Engineer: The target is a chromo domain-containing protein from Clonostachys, possibly just one domain of it: MTHFTGESSDGTAARRKAPDWPKICDYRWAADDSLELQVLWPILDKHTWVGETVLHRRFKELLLDFWRDVGGRPENPFDPEVYQVYAVRDHARDKLSRRKMLQIEWTGYETLTWEDHRTMRRDVPELVDEYFQQLDEASSSSSSSSAASASAAKWPILK

The starting binder is a nanobody: EVQLLESGGGEVQPGGSLRLSCAASGFIENVFMESWYRQAPGKQREWVSTILLGDSTLYAESVKGRFTISRDNAKNTLYLQMSSLRAEDTAVYYCAKYAAYEIGGRPSVIGYWGQGTLVTVKP

A model of the two together, with the target as the first chain:
Amino acid sequence: MTHFTGESSDGTAARRKAPDWPKICDYRWAADDSLELQVLWPILDKHTWVGETVLHRRFKELLLDFWRDVGGRPENPFDPEVYQVYAVRDHARDKLSRRKMLQIEWTGYETLTWEDHRTMRRDVPELVDEYFQQLDEASSSSSSSSAASASAAKWPILK
Amino acid sequence: EVQLLESGGGEVQPGGSLRLSCAASGFIENVFMESWYRQAPGKQREWVSTILLGDSTLYAESVKGRFTISRDNAKNTLYLQMSSLRAEDTAVYYCAKYAAYEIGGRPSVIGYWGQGTLVTVKP
């Protein structure tokens, strides 16, 4: 009987036992001011550099754990107040000002924040549009009228 | 159970080219690593190439410059373009896809394998 390294010694398709997970080993700032993280891939025992946004999408807890373990996500050394928007997650009106607000998920952060709708539409219009388009698709399971926009959407009061 | 199916194998002259495809019978969520392996008669299975999360590609030294791994996420299909084929490339080629499943907030790694497709490079 020929033995295979890896999955099964008899060649049958089988679920692989859970090996060590991918491990984040280091980080660096790329030339475009984005973060890249060095990942060790256990099956190949190889390191590659992976963009932070990709890790936030696919291995969010691994990324957040790494930032916690190293003392926090580092500030952009070129502009410490710049953060990357990952997604719009919710919308509401501020209870006092009645201003339209969007709940923002930030790349590399666990905490969501409420940001001004006009600012987000200026800075990340495609993400704002994507959010409302997805919102309309979720609500149109029957013969309802379409034409979703931020002005047409219901904006509940933030509690 | 999702099955992987390789195709595109066959007989080819030395120096020739073939393109292998690997299709899944259903969706596999959270695939982060996709690979080709091969096994020649009487030999152990050997790693050929991998495409990783973030689109990094890696190749065994014996195939660098001759083989190209790629994928089409819309078609859920992995490819291996083989060029400048040699007799030592004769083998059954297998695709593998590795997926992360979260258990308690940590991914477990599950490997899916195809049944293989034969590539024969004539002497």

Where do they meet?

Analyst: Every structure and outcome here is computed, not measured. Numbering runs sequentially along each chain, with no antibody scheme.

The site is largely hydrophobic. Binder F32 in CDR1 and L53 in CDR2 both lie against target W41, on a strand, and F59, in a loop. Binder M33, W47, T50 and Y98 cover the target's loop pair I43 and L44. The backbone of binder V31 hydrogen-bonds to target R58, on a helix, and P107 in CDR3 rests on target W21.

Engineer: Would you expect F32V to loosen this binder's hold on the target?

Analyst: Yes, the predicted hold loosens. Valine keeps target W41 and F59 but trades P22 for W21, and the binder shifts. A small branched side chain probably cannot fill the space the ring occupies.

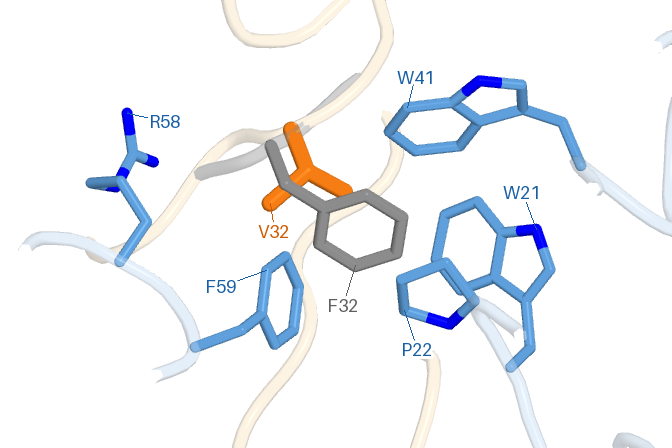
Binder edit F32V, with the old side chain gray, the new one orange, and target W21, P22, W41 and F59 blue. The close-ups each come from a single predicted structure, whose polar contacts are dashed; the text goes by what most predictions agree on, which may be fewer bonds.

Engineer: Does Y98R lose or gain affinity relative to the incumbent, our best design so far?

Analyst: It loses a great deal of predicted affinity. The tyrosine lies against target I43, whereas the arginine variant has no reliable placement. A charge may be a poor substitute for a ring beside that hydrocarbon side chain.

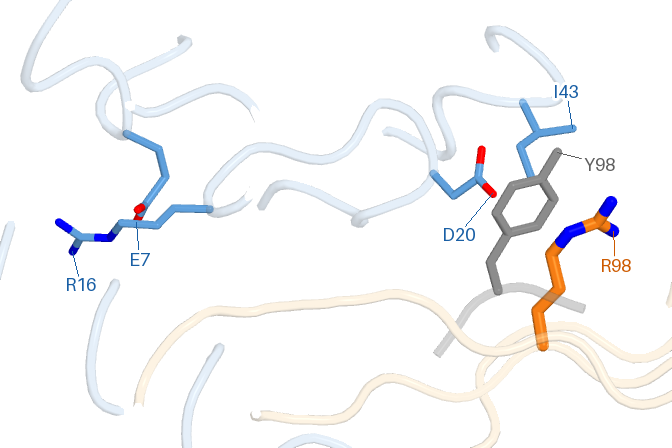
Binder edit Y98R, with target E7, R16, D20 and I43.

Engineer: Would T50R help or hurt the interaction?

Analyst: It is predicted to hurt badly. This CDR2 threonine touches target L44, and with arginine the binding arrangement becomes uncertain. The spot is plausibly too tight and nonpolar for a long, charged residue.

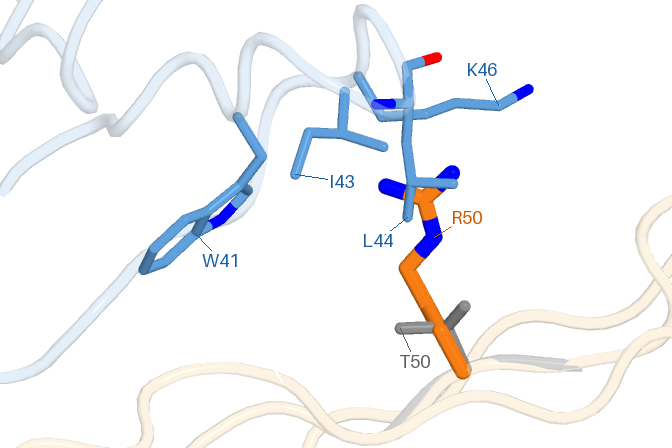
Binder edit T50R, laid onto the earlier design's pose, with target W41, I43, L44 and K46.

Engineer: Does the Y98D variant bind more tightly than the incumbent?

Analyst: No, modelled binding is weaker. Aspartate gives up target I43 and only grazes P19. The binder moves, bringing its W113 against target F4. Since either charge at 98 does worse, I infer that the tyrosine's packing matters.

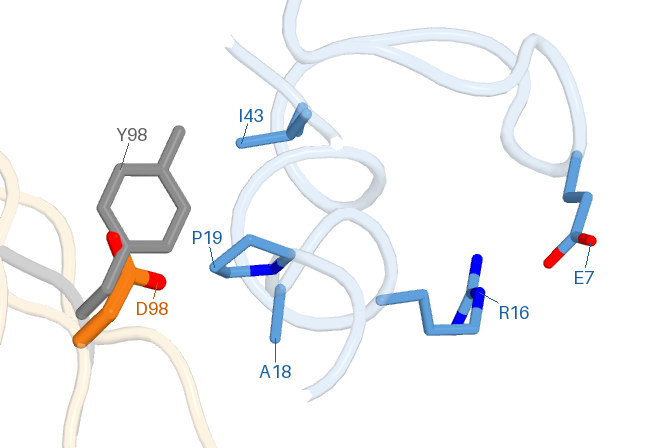
Binder edit Y98D, with target R16, A18, P19 and I43.

Engineer: Would you expect V109E to loosen the hold?

Analyst: Yes, the predicted hold is far looser. This CDR3 valine only brushes target P19 and I43, yet glutamate leaves the binder without a dependable position. Such light contacts hardly explain the loss, though burying a charge near them could be costly.

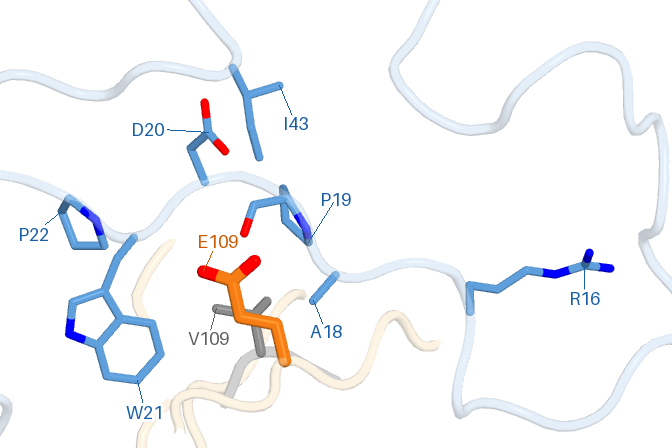
Binder edit V109E, with target P19, D20, W21 and I43.

Engineer: Does I110Y lose or gain affinity?

Analyst: It loses predicted affinity. The isoleucine has no lasting contact, while tyrosine reaches target R15, R16 and K17. The binder shifts and adds other contacts, including a backbone hydrogen bond from its V109 to target A18, but its L53 leaves target W41. Gains at the edge may not repay that central loss.

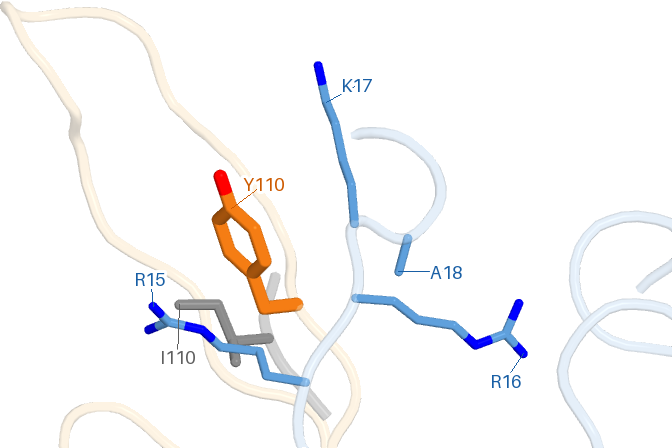
Binder edit I110Y, with target R15, R16, K17 and A18.

Engineer: Would P107Y help or hurt?

Analyst: It helps in the prediction, and this variant becomes the incumbent. Tyrosine rests on target W21 as proline does, and binder V109 now joins it there. An aromatic ring may suit the tryptophan's broad face, or the loop may simply settle differently.

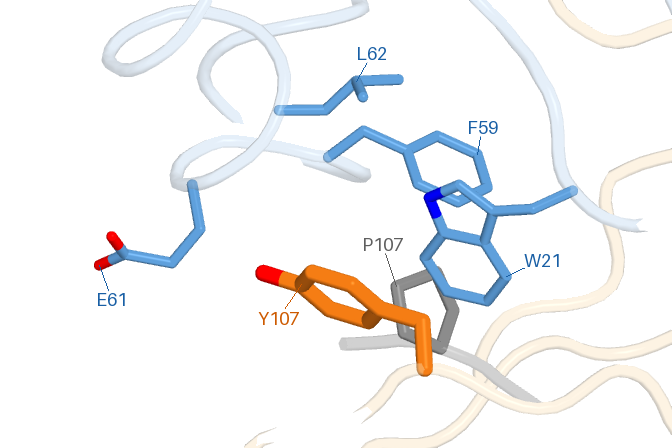
Binder edit P107Y, with target W21, F59, E61 and L62.

Engineer: With L52W and S108I together, is binding tighter than the incumbent's?

Analyst: No, it is predicted to be far weaker. Beforehand, binder L52 sits against target W41 and T48, and binder S108 has no stable partner. Afterwards there is no trustworthy pose. Tryptophan could crowd the CDR2 surface, but this trial cannot separate the edits.

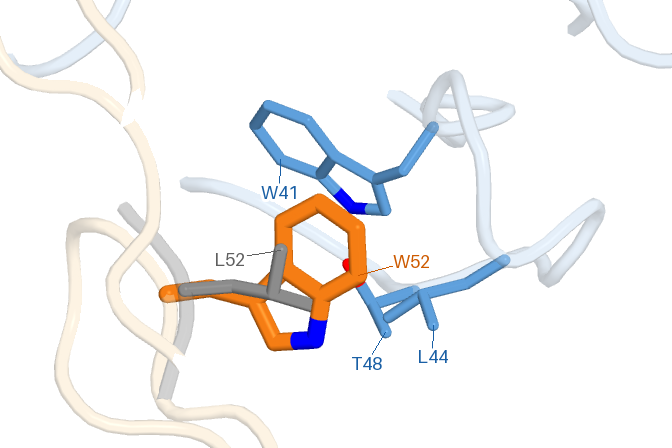
Binder edit L52W, laid onto the earlier design's pose, with target W41, L44 and T48.

Engineer: Would you expect the binder edit L58I to loosen the hold?

Analyst: Yes, the computed hold loosens. Both side chains touch target K46, so the contacts do not explain the difference. Isoleucine branches closer to the backbone, which might fit less comfortably here.

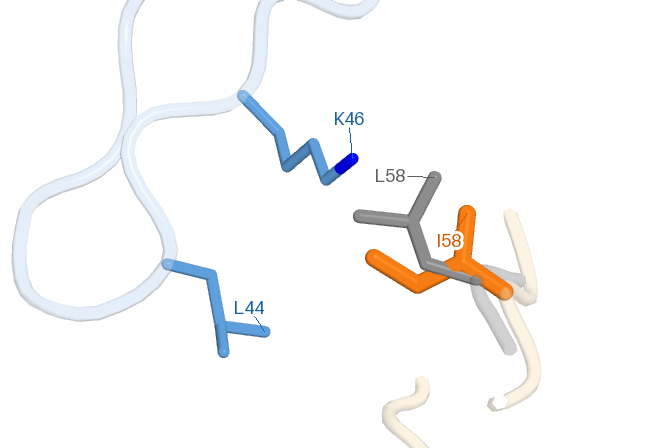
Binder edit L58I, with target L44 and K46.

Engineer: Does pairing F32S with Y107I lose or gain affinity?

Analyst: The pair loses predicted affinity. Serine keeps target W41 and hydrogen-bonds to R58, but gives up P22, P42 and F59. Isoleucine keeps target W21 and picks up P22 and F59 as the binder moves. Losing the ring at 32 is a plausible cause, given F32V, but either edit could contribute.

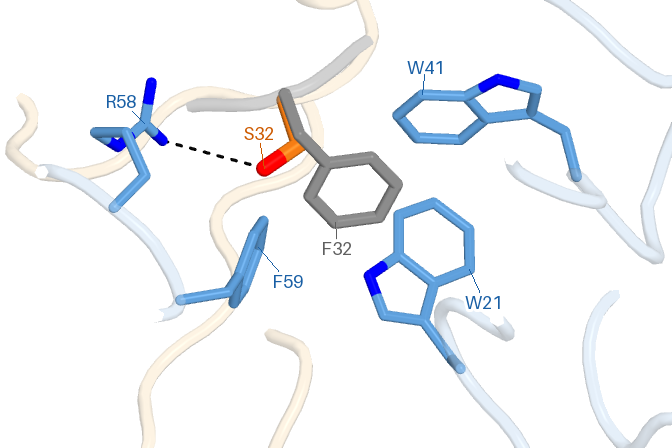
Binder edit F32S, with the old binder laid onto the new pose beside target W21, W41, R58 and F59.

Engineer: Would F32L with L52G help or hurt?

Analyst: They are expected to hurt. Leucine at 32 retains target W41 and F59 but not P22 or P42, and glycine at 52 loses target W41 and T48. The pose changes too, with binder W47 slipping from target L44 to K46. Both edits remove hydrophobic bulk, which probably leaves the interface less well filled.

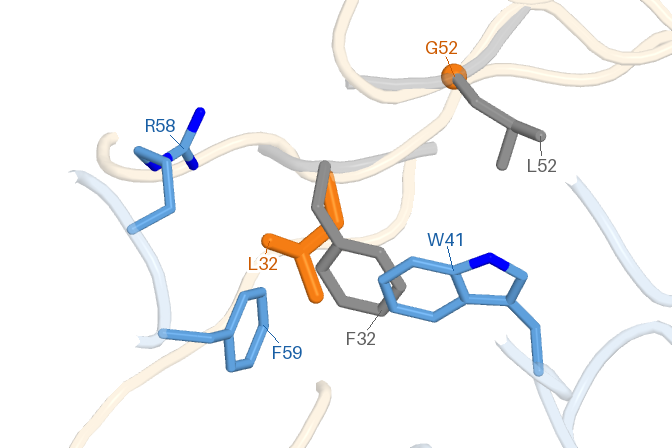
Binder edits F32L and L52G, with target W41, R58 and F59.

Engineer: Does the L53I variant bind more tightly than the incumbent?

Analyst: Yes, modelled binding is tighter, and L53I is carried forward with P107Y. Isoleucine meets the same target residues as leucine: W41, V54, R58 and F59. Nearby, binder L58 replaces binder S56 against target T48. With the partners of 53 unchanged, a better match of shape is only an inference.

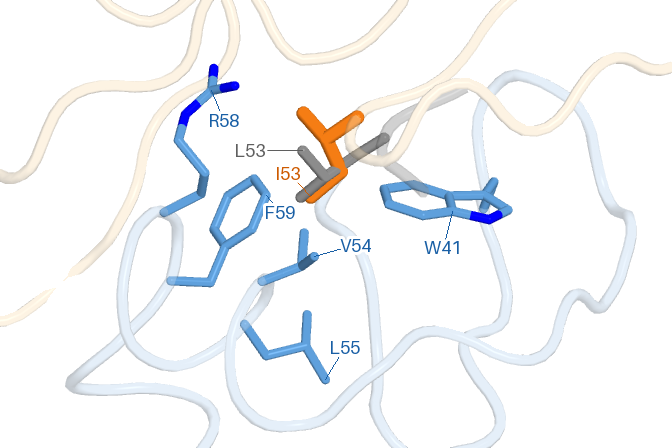
Binder edit L53I, with target W41, V54, L55, R58 and F59.

Engineer: Would you expect F32E to loosen the hold?

Analyst: Yes, the predicted hold loosens sharply. Glutamate forms a salt bridge with target R58 and still touches F59, but loses P22 and W41. Binder E102 also ends up near the like charge of target E61. An ion pair apparently cannot replace the aromatic packing at 32.

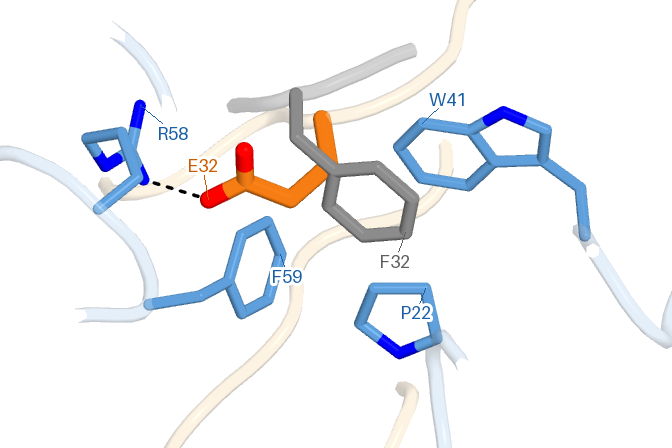
Binder edit F32E, with target P22, W41, R58 and F59.

Engineer: Does S108I on its own lose or gain affinity?

Analyst: It gains predicted affinity and joins the incumbent. Serine skims target W21, and isoleucine only skims A18 and W21, so the benefit may come from the accompanying change of pose. Binder M33 reaches target W41, while binder Y107 gains packing on target R15 and a backbone hydrogen bond with R16. This points to L52W as the trouble in the earlier pair, although that variant also lacks L53I.

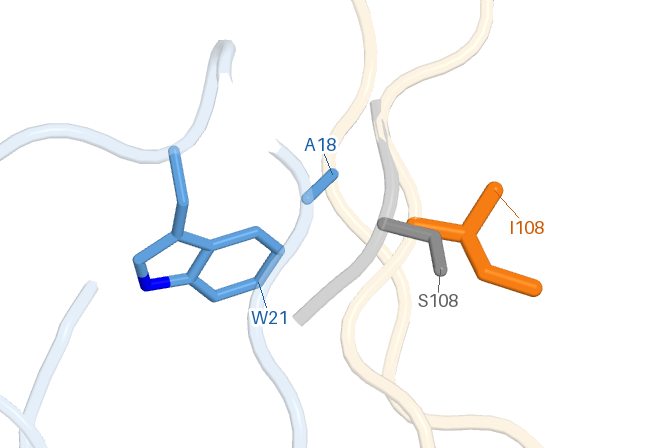
Binder edit S108I, with the old binder laid onto the new pose beside target A18 and W21.

Engineer: Would S56I with Y107P help or hurt?

Analyst: They are predicted to help, and both are kept. Serine at 56 scarcely reaches target W49, whereas isoleucine lies across the strand residues T48 and V50, and binder L52 lets go of T48. The restored proline gives up the tyrosine's hydrogen bonds but nestles against target A14, R15, A18 and W21. Added nonpolar packing may outweigh those bonds, though neither edit can take the credit alone.

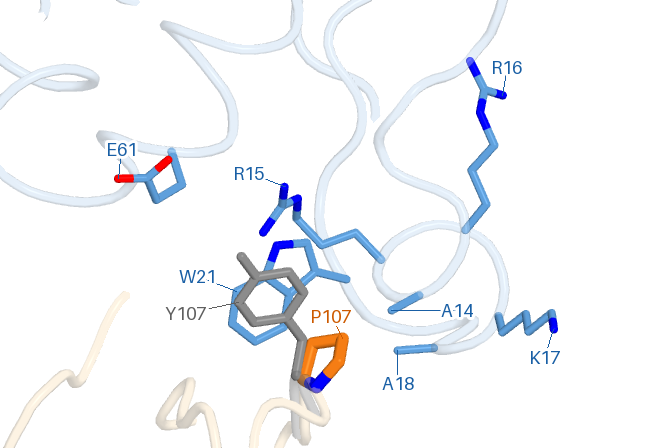
Binder edit Y107P, with target A14, R15, R16, A18 and W21.

Engineer: With L52R and P107E, is binding tighter than the incumbent's?

Analyst: No, computed binding is far weaker. In the incumbent, binder L52 leans on target W41 and binder P107 on the patch around target W21. The variant cannot be placed with confidence. Charges probably suit these packing positions poorly, but their separate effects are unknown.

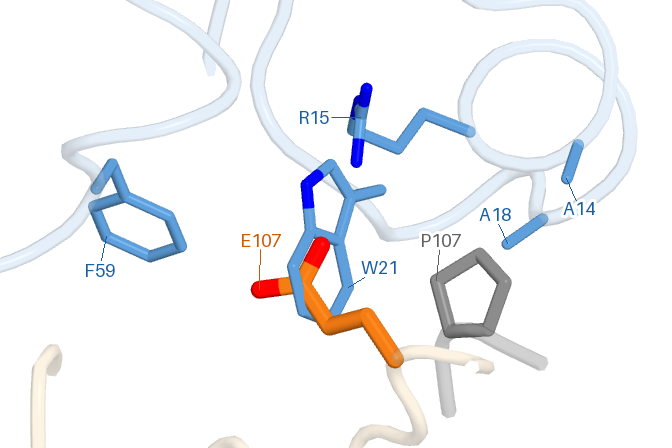
Binder edit P107E, laid onto the earlier design's pose, with target A14, R15, A18 and W21.

Engineer: Would you expect I53M to loosen the hold?

Analyst: Yes, it loosens in the prediction, so isoleucine stays. Methionine keeps target W41, V54, R58 and F59 and even adds V50. Its longer, flexible chain may cost more to hold still. Isoleucine outranks both it and leucine, suggesting that shape matters more than reach.

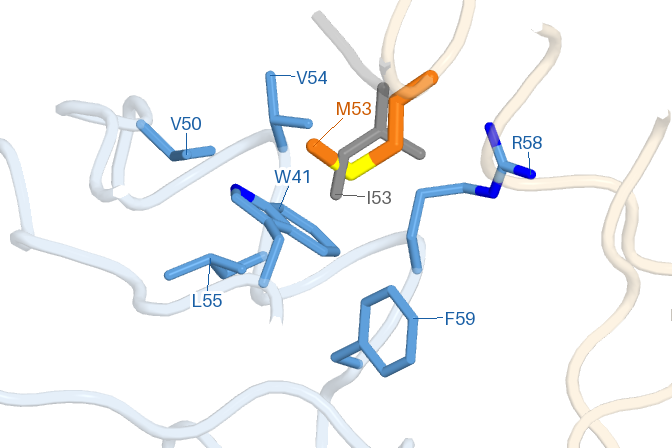
Binder edit I53M, with target W41, V50, V54, R58 and F59.

Engineer: Which design is best overall?

Analyst: The one carrying L53I, S56I and S108I, with proline back at 107. Its modelled interface is confident, and it is predicted to bind far better than the start: EVQLLESGGGEVQPGGSLRLSCAASGFIENVFMESWYRQAPGKQREWVSTILIGDITLYAESVKGRFTISRDNAKNTLYLQMSSLRAEDTAVYYCAKYAAYEIGGRPIVIGYWGQGTLVTVKP

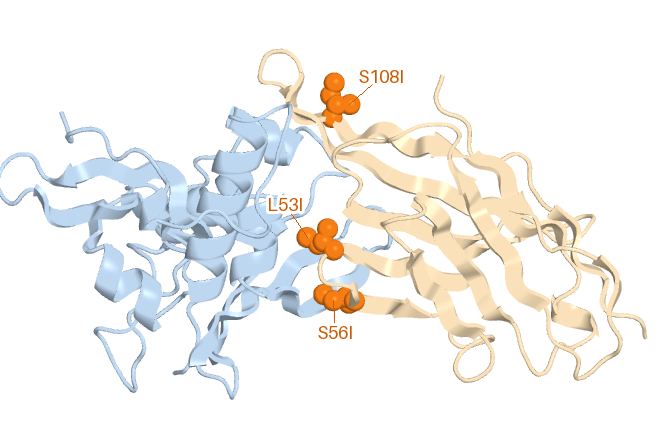
The whole final complex, with the target pale blue, the binder pale orange, and the side chains from L53I, S56I and S108I as orange spheres.

Engineer: So what does this target want from a binder?

Analyst: The predictions favor closely fitted hydrophobic cover for target W41 and F59, with phenylalanine at binder 32 and isoleucine at 53. Leucine stays at 52, although its replacements appear only in paired edits. Along the target's T48 and V50, the best design uses isoleucine at binder 56 and leucine at 58. Around target I43 and L44, it keeps binder M33, W47, a compact T50 and an aromatic Y98.

For target W21, the predictions favor a mostly nonpolar CDR3 surface, with binder A100, P107 and V109 in contact and I108 perhaps helping indirectly. Tyrosine also serves at 107. Charge has a place at binder E102, which forms a salt bridge with target R15.

They disfavor new charges at binder 32, 50, 98 and 109, and smaller side chains at 32. Extra contacts alone are a poor guide, as I110Y and I53M show, and even a swap from leucine to isoleucine needs judging position by position.